Our target was a Bacteroidota protein containing the N-terminal domain of the ATP synthase F1 delta/epsilon subunit.

The target sequence: MKIQILTPETVIFDGEVDSVLLPGKNGEFHIMKNHAAIVSALEYGKVKIFVKDIEEKYAKHFTKENRPESVYAFPIKSGVLEFNSNKGIILAE

We began with an 86-residue helical minibinder: DEAEERYLRDKQKAYDLALRFKKLAEDPNIDYIKTFDEIYKEMEGNSDVIILFAEELFRLVNGSTPRMGYIFAKIFKRILRIFKAM

Folding the sequences together gives this model.
């Protein structure tokens, strides 16, 4: 599935991922392939993308976390997710 | 199909609104927050158009002036607050 992450300053990530874990109002929620269409506000926390390899130009924005598996985390204060038809955009600060 | 046609219409509307905002905001004397709030009314609460507007405005402002970058950041944060209030 395709995920794009934008901040006011730059593109944080744009590419294919296996899934994304997001900080929602009621805790983290997981967006997987074929997830239903959703628009959701994001809270303070981390955007975690699950991907085997990350392009070097995007890697600098992330911290690699090794539990429970390889995941790349980007901290946010707030944001919004729109996901539809295996394509997602995250606006974050 | 109908979903693709709706997406293209929403994207075109978002682009047209973002371009209009950028042109108006290039005037250093304009109240760009008030200008955004007026343009936002034309989005009619359509979350798809609102999010696409932010993306289109990002692309239009990228590589322009430091002032336009500052204005975009303010508008981007205002959009985030709108969704948080939902």
């Amino acid at each position: 599935m395709k995920i794009q992450i934008l901040t006011p300053e730059t593109v944080i990530f744009d590419g294919e991922v296996d899934s994304v874990l997001l900080p929602g109002k009621n805790g983290e929620f997981h967006i997987m392939k074929n997830h239903a269409a959703i628009v959701s506000a994001l809270e303070y926390g981390k955007v975690k993308i699950f991907v085997k390899d990350i392009e070097e130009k995007y890697a600098k924005h992330f911290t690699k976390e090794n539990r429970p598996e390889s995941v790349y985390a980007f901290p946010i204060k707030s944001g919004v997710l729109e996901f539809n038809s295996n394509k997602g955009i995250i606006l974050a600060e | 199909d109908e979903a693709e046609e709706r997406y293209l219409r929403d994207k075109q509307k978002a682009y047209d609104l973002a371009l209009r905002f950028k042109k108006l905001a290039e005037d250093p004397n304009i109240d760009y927050i008030k200008t955004f709030d007026e343009i936002y009314k034309e989005m009619e609460g359509n979350s798809d158009v609102i999010i696409l507007f932010a993306e289109e405005l990002f692309r239009l402002v990228n590589g322009s002036t430091p002032r336009m970058g500052y204005i975009f950041a303010k508008i981007f944060k205002r959009i985030l607050r709108i969704f948080k209030a939902m």

The site lay mostly on the target's strands, where hydrophobic Leu6, Val39, Val80, Ile89 and Leu91 were bordered by acidic Glu82 and Glu93 and a loop carrying Pro8. The binder initially met it with helices 3 and 4. Every structure and effect on binding here came from computational prediction, and none was measured. Each mutant was compared with the best design up to that point, which we'll call the parent sequence.

## Leu80Gln

Let's start in binder helix 4, where Leu80 rested against target Gly79, Leu91, Ala92 and Glu93. Put simply, glutamine was predicted to make the binder stick far less tightly. No reliable pose emerged, perhaps because burying a polar amide here was too costly.

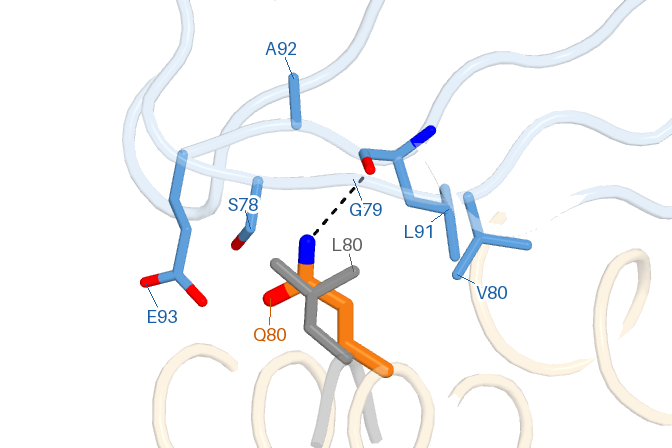
Leu80Gln beside target Gly79, Leu91, Ala92 and Glu93, with the old side chain gray, the new one orange and target residues blue. In every panel, a dashed line is a polar contact in that particular model; only those that persist from model to model count as bonds in the text.

## Glu55Asp

In binder helix 3, Glu55 only grazed target Gln4, Leu6 and Ile89. If tested, the aspartate mutant was expected to come out about level with the parent sequence. Asp55 hydrogen-bonded to Gln4 and met Ile89, while binder Lys84 lost its salt bridge to target Glu43. Gains and losses may have cancelled.

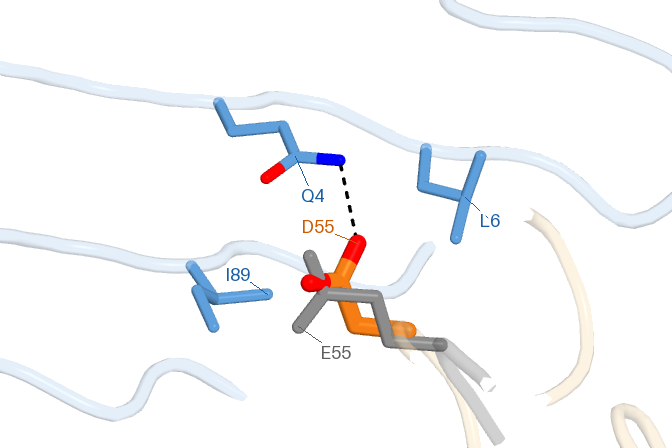
Glu55Asp with target Gln4, Leu6 and Ile89.

## Phe58Trp

A turn along, binder Phe58 touched target Leu6, Thr10 and Val11. With tryptophan there, modelled binding was on par with that of the parent sequence. The larger ring kept Leu6 and Val11, apparently fitting without adding much.

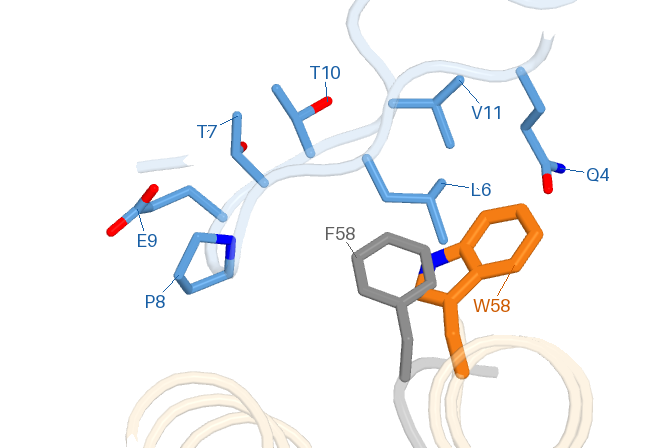
Phe58Trp near target Leu6, Thr10 and Val11.

## Ile51Tyr

Binder Ile51, also in helix 3, sat against target Glu82, Ile89 and Leu91. Tyrosine made the predicted grip far looser. The binder could not be placed with confidence, suggesting that this spot could not accommodate a long, polar-tipped ring.

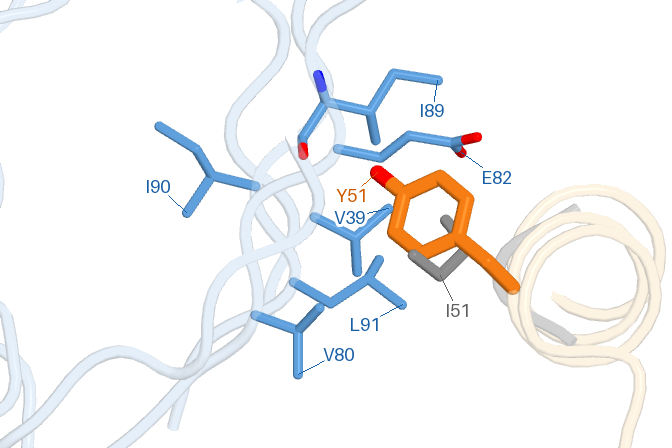
Ile51Tyr among target Val39, Val80, Glu82, Ile89 and Leu91.

## Leu80Lys

Back at binder Leu80, lysine replaced the side chain lying over target Gly79, Leu91, Ala92 and Glu93. This mutant was expected to finish far behind the parent sequence. It too lacked a dependable pose. Even with Glu93 nearby, a positive charge seemed no substitute for hydrophobic packing.

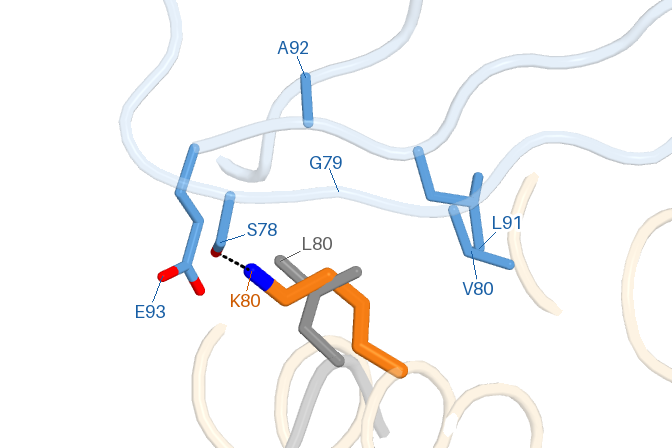
Leu80Lys with target Gly79, Leu91, Ala92 and Glu93.

## Phe83Leu

Near the end of helix 4, binder Phe83 contacted target Val39 and Val80. The leucine mutant's computed binding was far stronger, and it became the parent sequence.

Notice that the whole binder shifted. Leu83 now met target Ala41, while Tyr7 in binder helix 1 reached target Ala37 and Val39 and hydrogen-bonded to Glu82. Binder Asp48 also escaped that glutamate's like charge. The smaller side chain probably allowed a better seating overall.

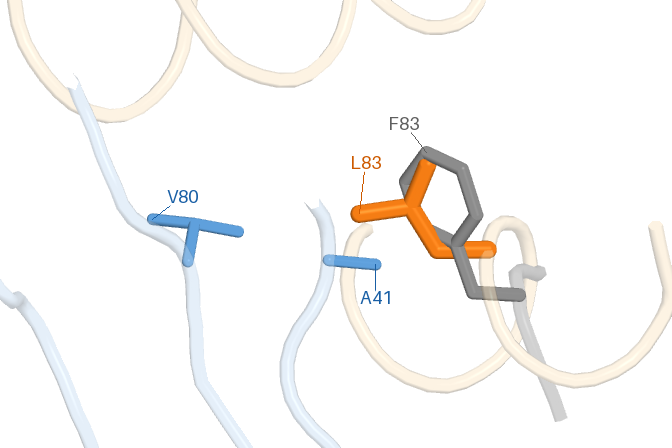
Phe83Leu with target Ala41 and Val80, the old binder overlaid on the new pose.

## Phe72His

In this new arrangement, binder Phe72 in helix 4 touched target Pro8 and Leu91. Put simply, histidine made the modelled binder hold on far less tightly. His72 stayed against Pro8 and hydrogen-bonded to its backbone, but lost Leu91, and the pose shifted, breaking binder Tyr7's new contacts. The hydrogen bond apparently could not repay the lost packing.

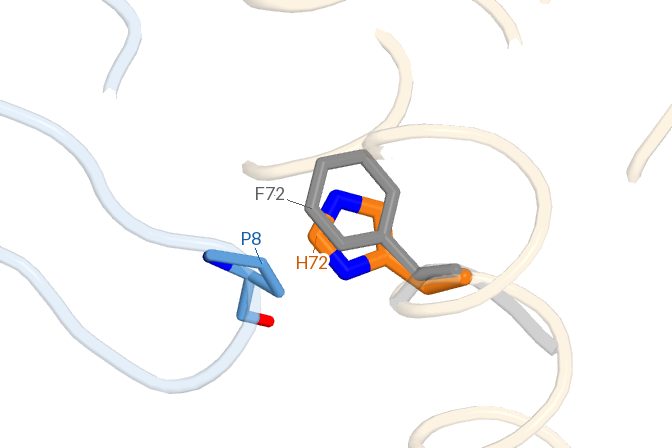
Phe72His beside target Pro8, the old binder overlaid on the new pose.

## Phe76Tyr

One turn on, binder Phe76 lay against target Pro8, Leu91 and Ala92. In a test, tyrosine was expected to fall far behind the parent sequence. It kept Pro8 and Leu91 and hydrogen-bonded to the Leu91 backbone, but lost Ala92. Burying the hydroxyl may have cost more than that bond returned.

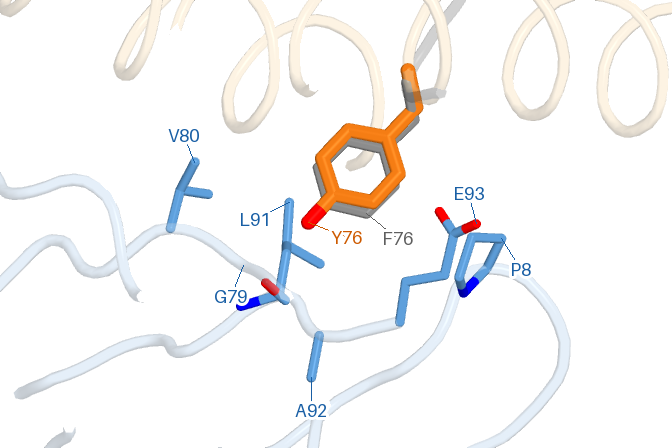
Phe76Tyr with target Pro8, Leu91 and Ala92.

## Lys11Asn

Over in helix 1, binder Lys11 formed a salt bridge with target Glu82. With asparagine, predicted binding was far weaker than the parent sequence's. The short, neutral side chain found no stable contact, and the binder moved, losing its Tyr7 contacts and bringing its Asp48 back toward Glu82. The lysine probably helped hold the pose.

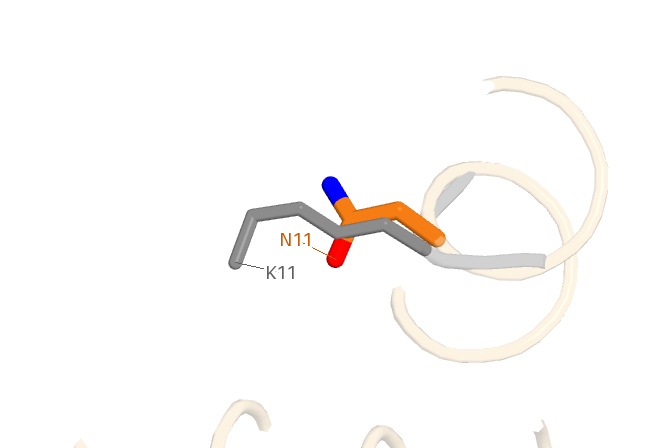
Lys11Asn, the old binder overlaid on the new pose, with no target residue near enough to draw.

## Phe58Tyr

Binder Phe58 now rested on target Leu6 and Leu91. Adding a hydroxyl was predicted to loosen binding greatly. Tyr58 traded Leu91 for target Thr10 and Val11 as the pose shifted, and binder Tyr7 lost its hold. Tryptophan had been tolerated in the starting design, so the cost may have come from upsetting the newer pose more than from size itself.

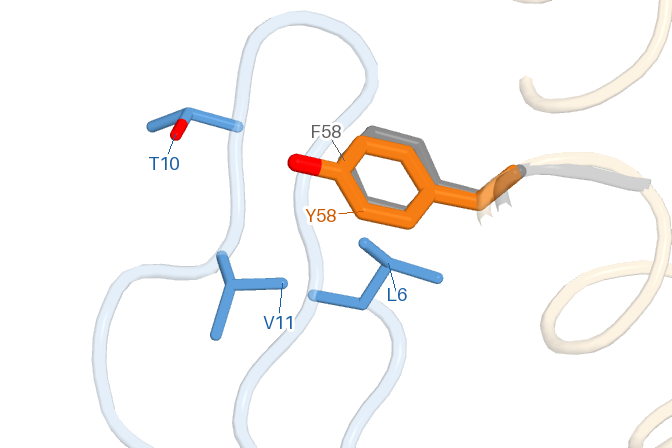
Phe58Tyr with target Leu6, Thr10 and Val11, the old binder overlaid on the new pose.

## Phe76Val

What about valine in place of binder Phe76, the ring on target Pro8, Leu91 and Ala92? This mutant was expected to come out behind the parent sequence. Val76 merely brushed Pro8, and although contacts elsewhere rearranged, it was probably too short to fill the space.

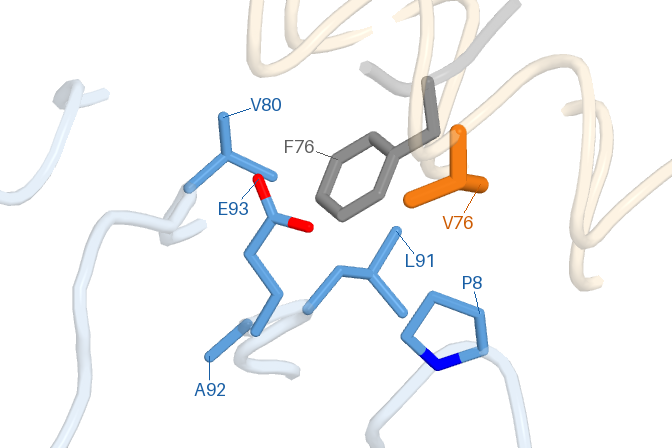
Phe76Val with target Pro8, Leu91 and Ala92.

## Phe76Lys

Next, lysine replaced that same binder ring against target Pro8, Leu91 and Ala92. Its computed binding was far weaker than the parent sequence's. There was no trustworthy pose to inspect, but placing a charge on this nonpolar patch was the likely problem.

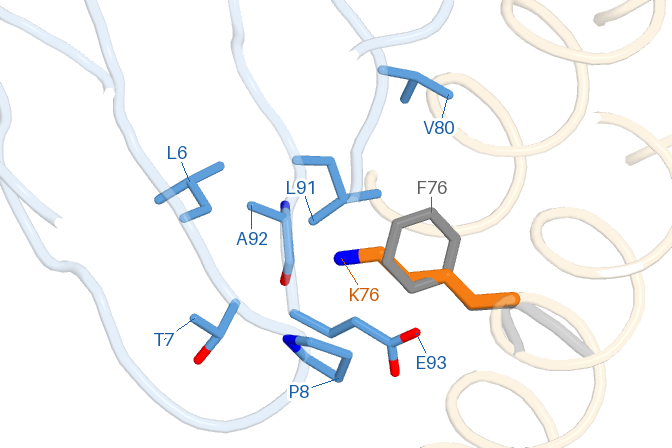
Phe76Lys laid onto the earlier design's pose, near target Pro8, Leu91 and Ala92.

## Asp48Glu

Binder Asp48, early in helix 3, touched target Val39. Put simply, glutamate was predicted to leave the binder sticking much as before. It kept both the charge and the Val39 contact, so the extra length seemed unimportant. The parent sequence retained aspartate.

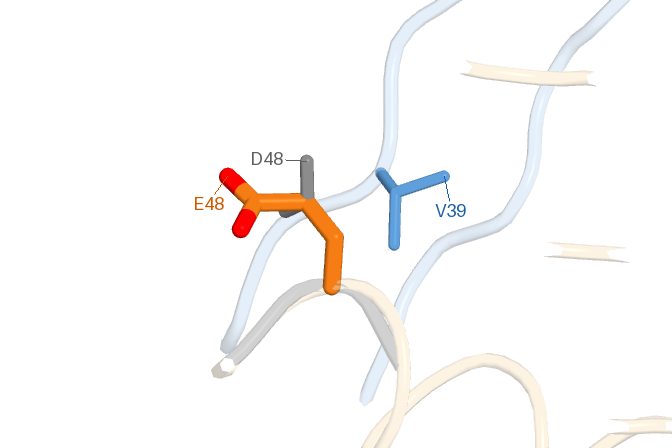
Asp48Glu beside target Val39.

## Leu83Met

Binder Leu83, resting on target Ala41, was changed to methionine. If tested, this mutant was expected to trail the parent sequence by a wide margin. Met83 met target Val80, as phenylalanine once had, and the shifted binder lost its Tyr7 contacts. Leucine's shorter, branched shape seemed to matter beyond its hydrophobicity.

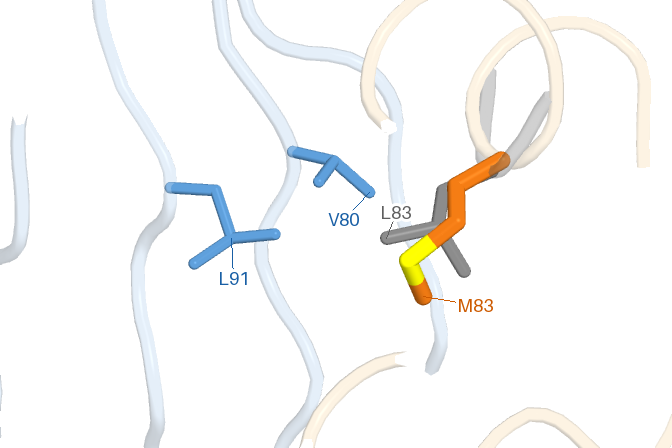
Leu83Met with target Val80 and Leu91, the old binder overlaid on the new pose.

## Ala73Tyr

Binder Ala73 in helix 4 only skimmed target Pro8 and Glu9. With tyrosine there, modelled binding was far weaker than the parent sequence's. The ring did press against Pro8, but the pose changed and binder Tyr7's contacts broke. The added bulk may have levered the binder out of position.

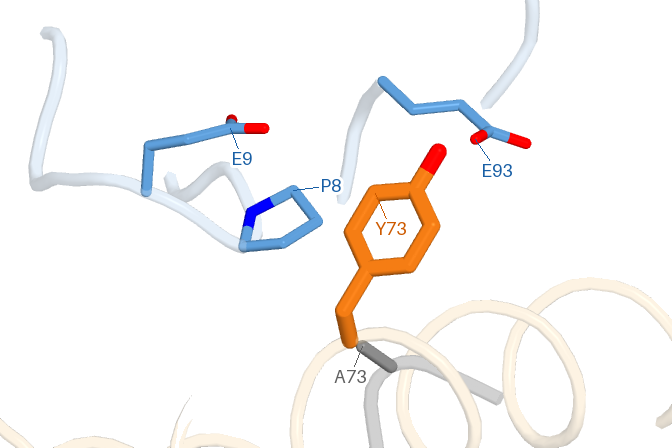
Ala73Tyr near target Pro8, Glu9 and Glu93.

## Phe76Met

We returned to binder Phe76, on target Pro8, Leu91 and Ala92. Methionine made the predicted attachment much looser. It reached target Thr7, Pro8 and Leu91 but missed Ala92, and binder Ile51 lost target Ala41. A flexible chain apparently could not reproduce the flat ring's fit.

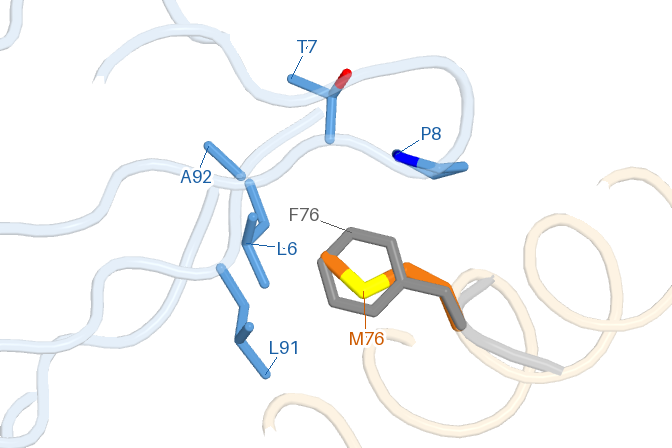
Phe76Met with target Thr7, Pro8, Leu91 and Ala92, the old binder overlaid on the new pose.

## Lys11Arg

Here arginine replaced binder Lys11, the salt-bridge partner of target Glu82. This mutant was expected to land far behind the parent sequence. Arginine kept the salt bridge, so the contacts did not explain the drop.

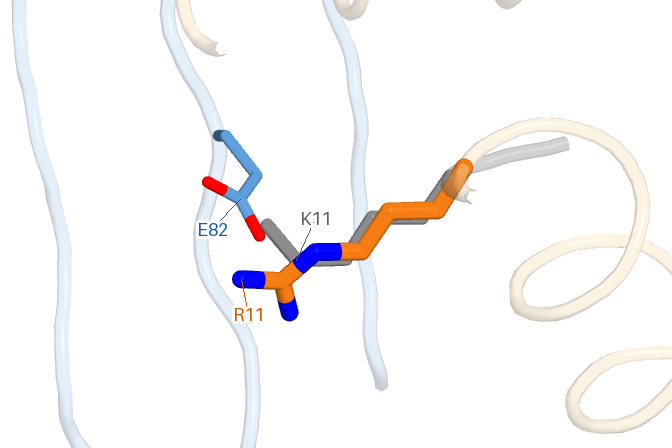
Lys11Arg beside target Glu82.

## Glu55Val

Binder Glu55 now lay against target Val80, Glu82 and Ile89, putting two negative charges close together. The valine mutant's predicted binding was stronger than the parent sequence's, and the substitution was carried forward.

Val55 kept Glu82 and Ile89, and binder Phe58 also gained Ile89. Valine probably relieved the repulsion while suiting the hydrophobic surface. Aspartate, tried in the earlier pose, had left the charge in place.

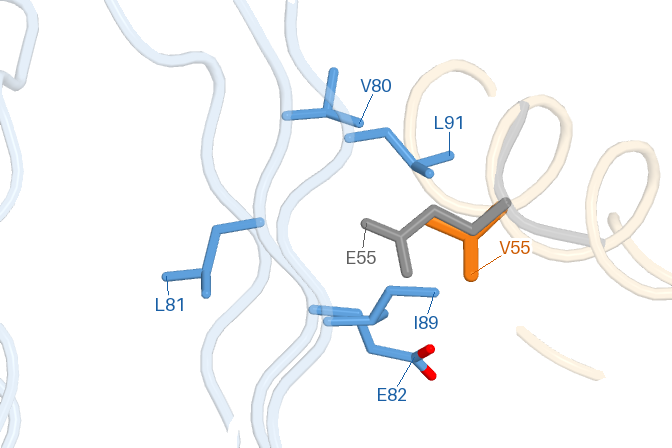
Glu55Val among target Val80, Glu82, Ile89 and Leu91.

## Phe58His

With Val55 in place, binder Phe58 touched target Leu6, Ile89 and Leu91. Put simply, histidine left the modelled binder sticking about as tightly as before. It lost Ile89 but kept Leu6 and Leu91, which may have been enough. The substitution was not retained.

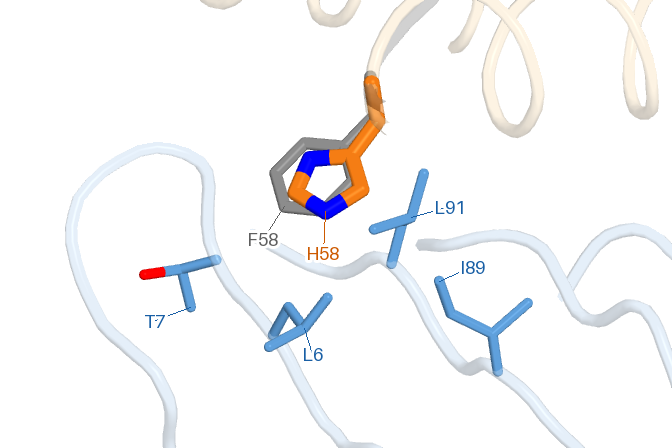
Phe58His with target Leu6, Ile89 and Leu91.

## What this target wanted

The best design overall was Phe83Leu + Glu55Val, predicted to bind far better than the start, with a confidently modelled interface.

Its sequence: DEAEERYLRDKQKAYDLALRFKKLAEDPNIDYIKTFDEIYKEMEGNSDVIILFAVELFRLVNGSTPRMGYIFAKIFKRILRILKAM

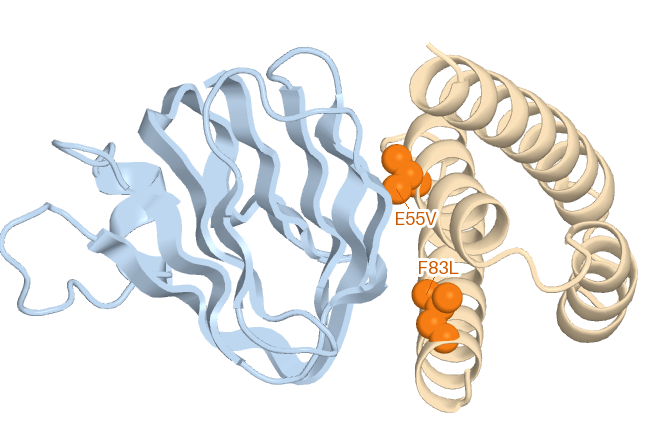
The whole final complex, with the target pale blue, the binder pale orange and the Phe83Leu + Glu55Val side chains as orange spheres.

So what should we take away? The predictions favored closely fitted hydrophobic side chains on the binder: Phe72 and Phe76 against target Pro8, with Phe76 also covering Leu91 and Ala92; Ile51 on the target's strands; and Leu80 over target Gly79. They preferred leucine at binder position 83, beside target Ala41, and uncharged valine at 55. Target Glu82 was met by a hydrogen bond from binder Tyr7 and salt bridges from Lys11 and Arg59, although only Lys11 among these was varied.

There was some latitude. Binder position 48 accepted either acid, and 58 accepted tryptophan or histidine but not tyrosine, each in a different parent sequence.

The predictions argued against polar or charged replacements at binder positions 72, 76 and 80, and against bulky rings at 51 and 73. They also gave reason to distrust conservative-looking substitutions, since Phe76Tyr, Leu83Met and Lys11Arg all carried large predicted costs. Above all, they favored side chains that let the whole binder sit well, even over ones that added a local contact.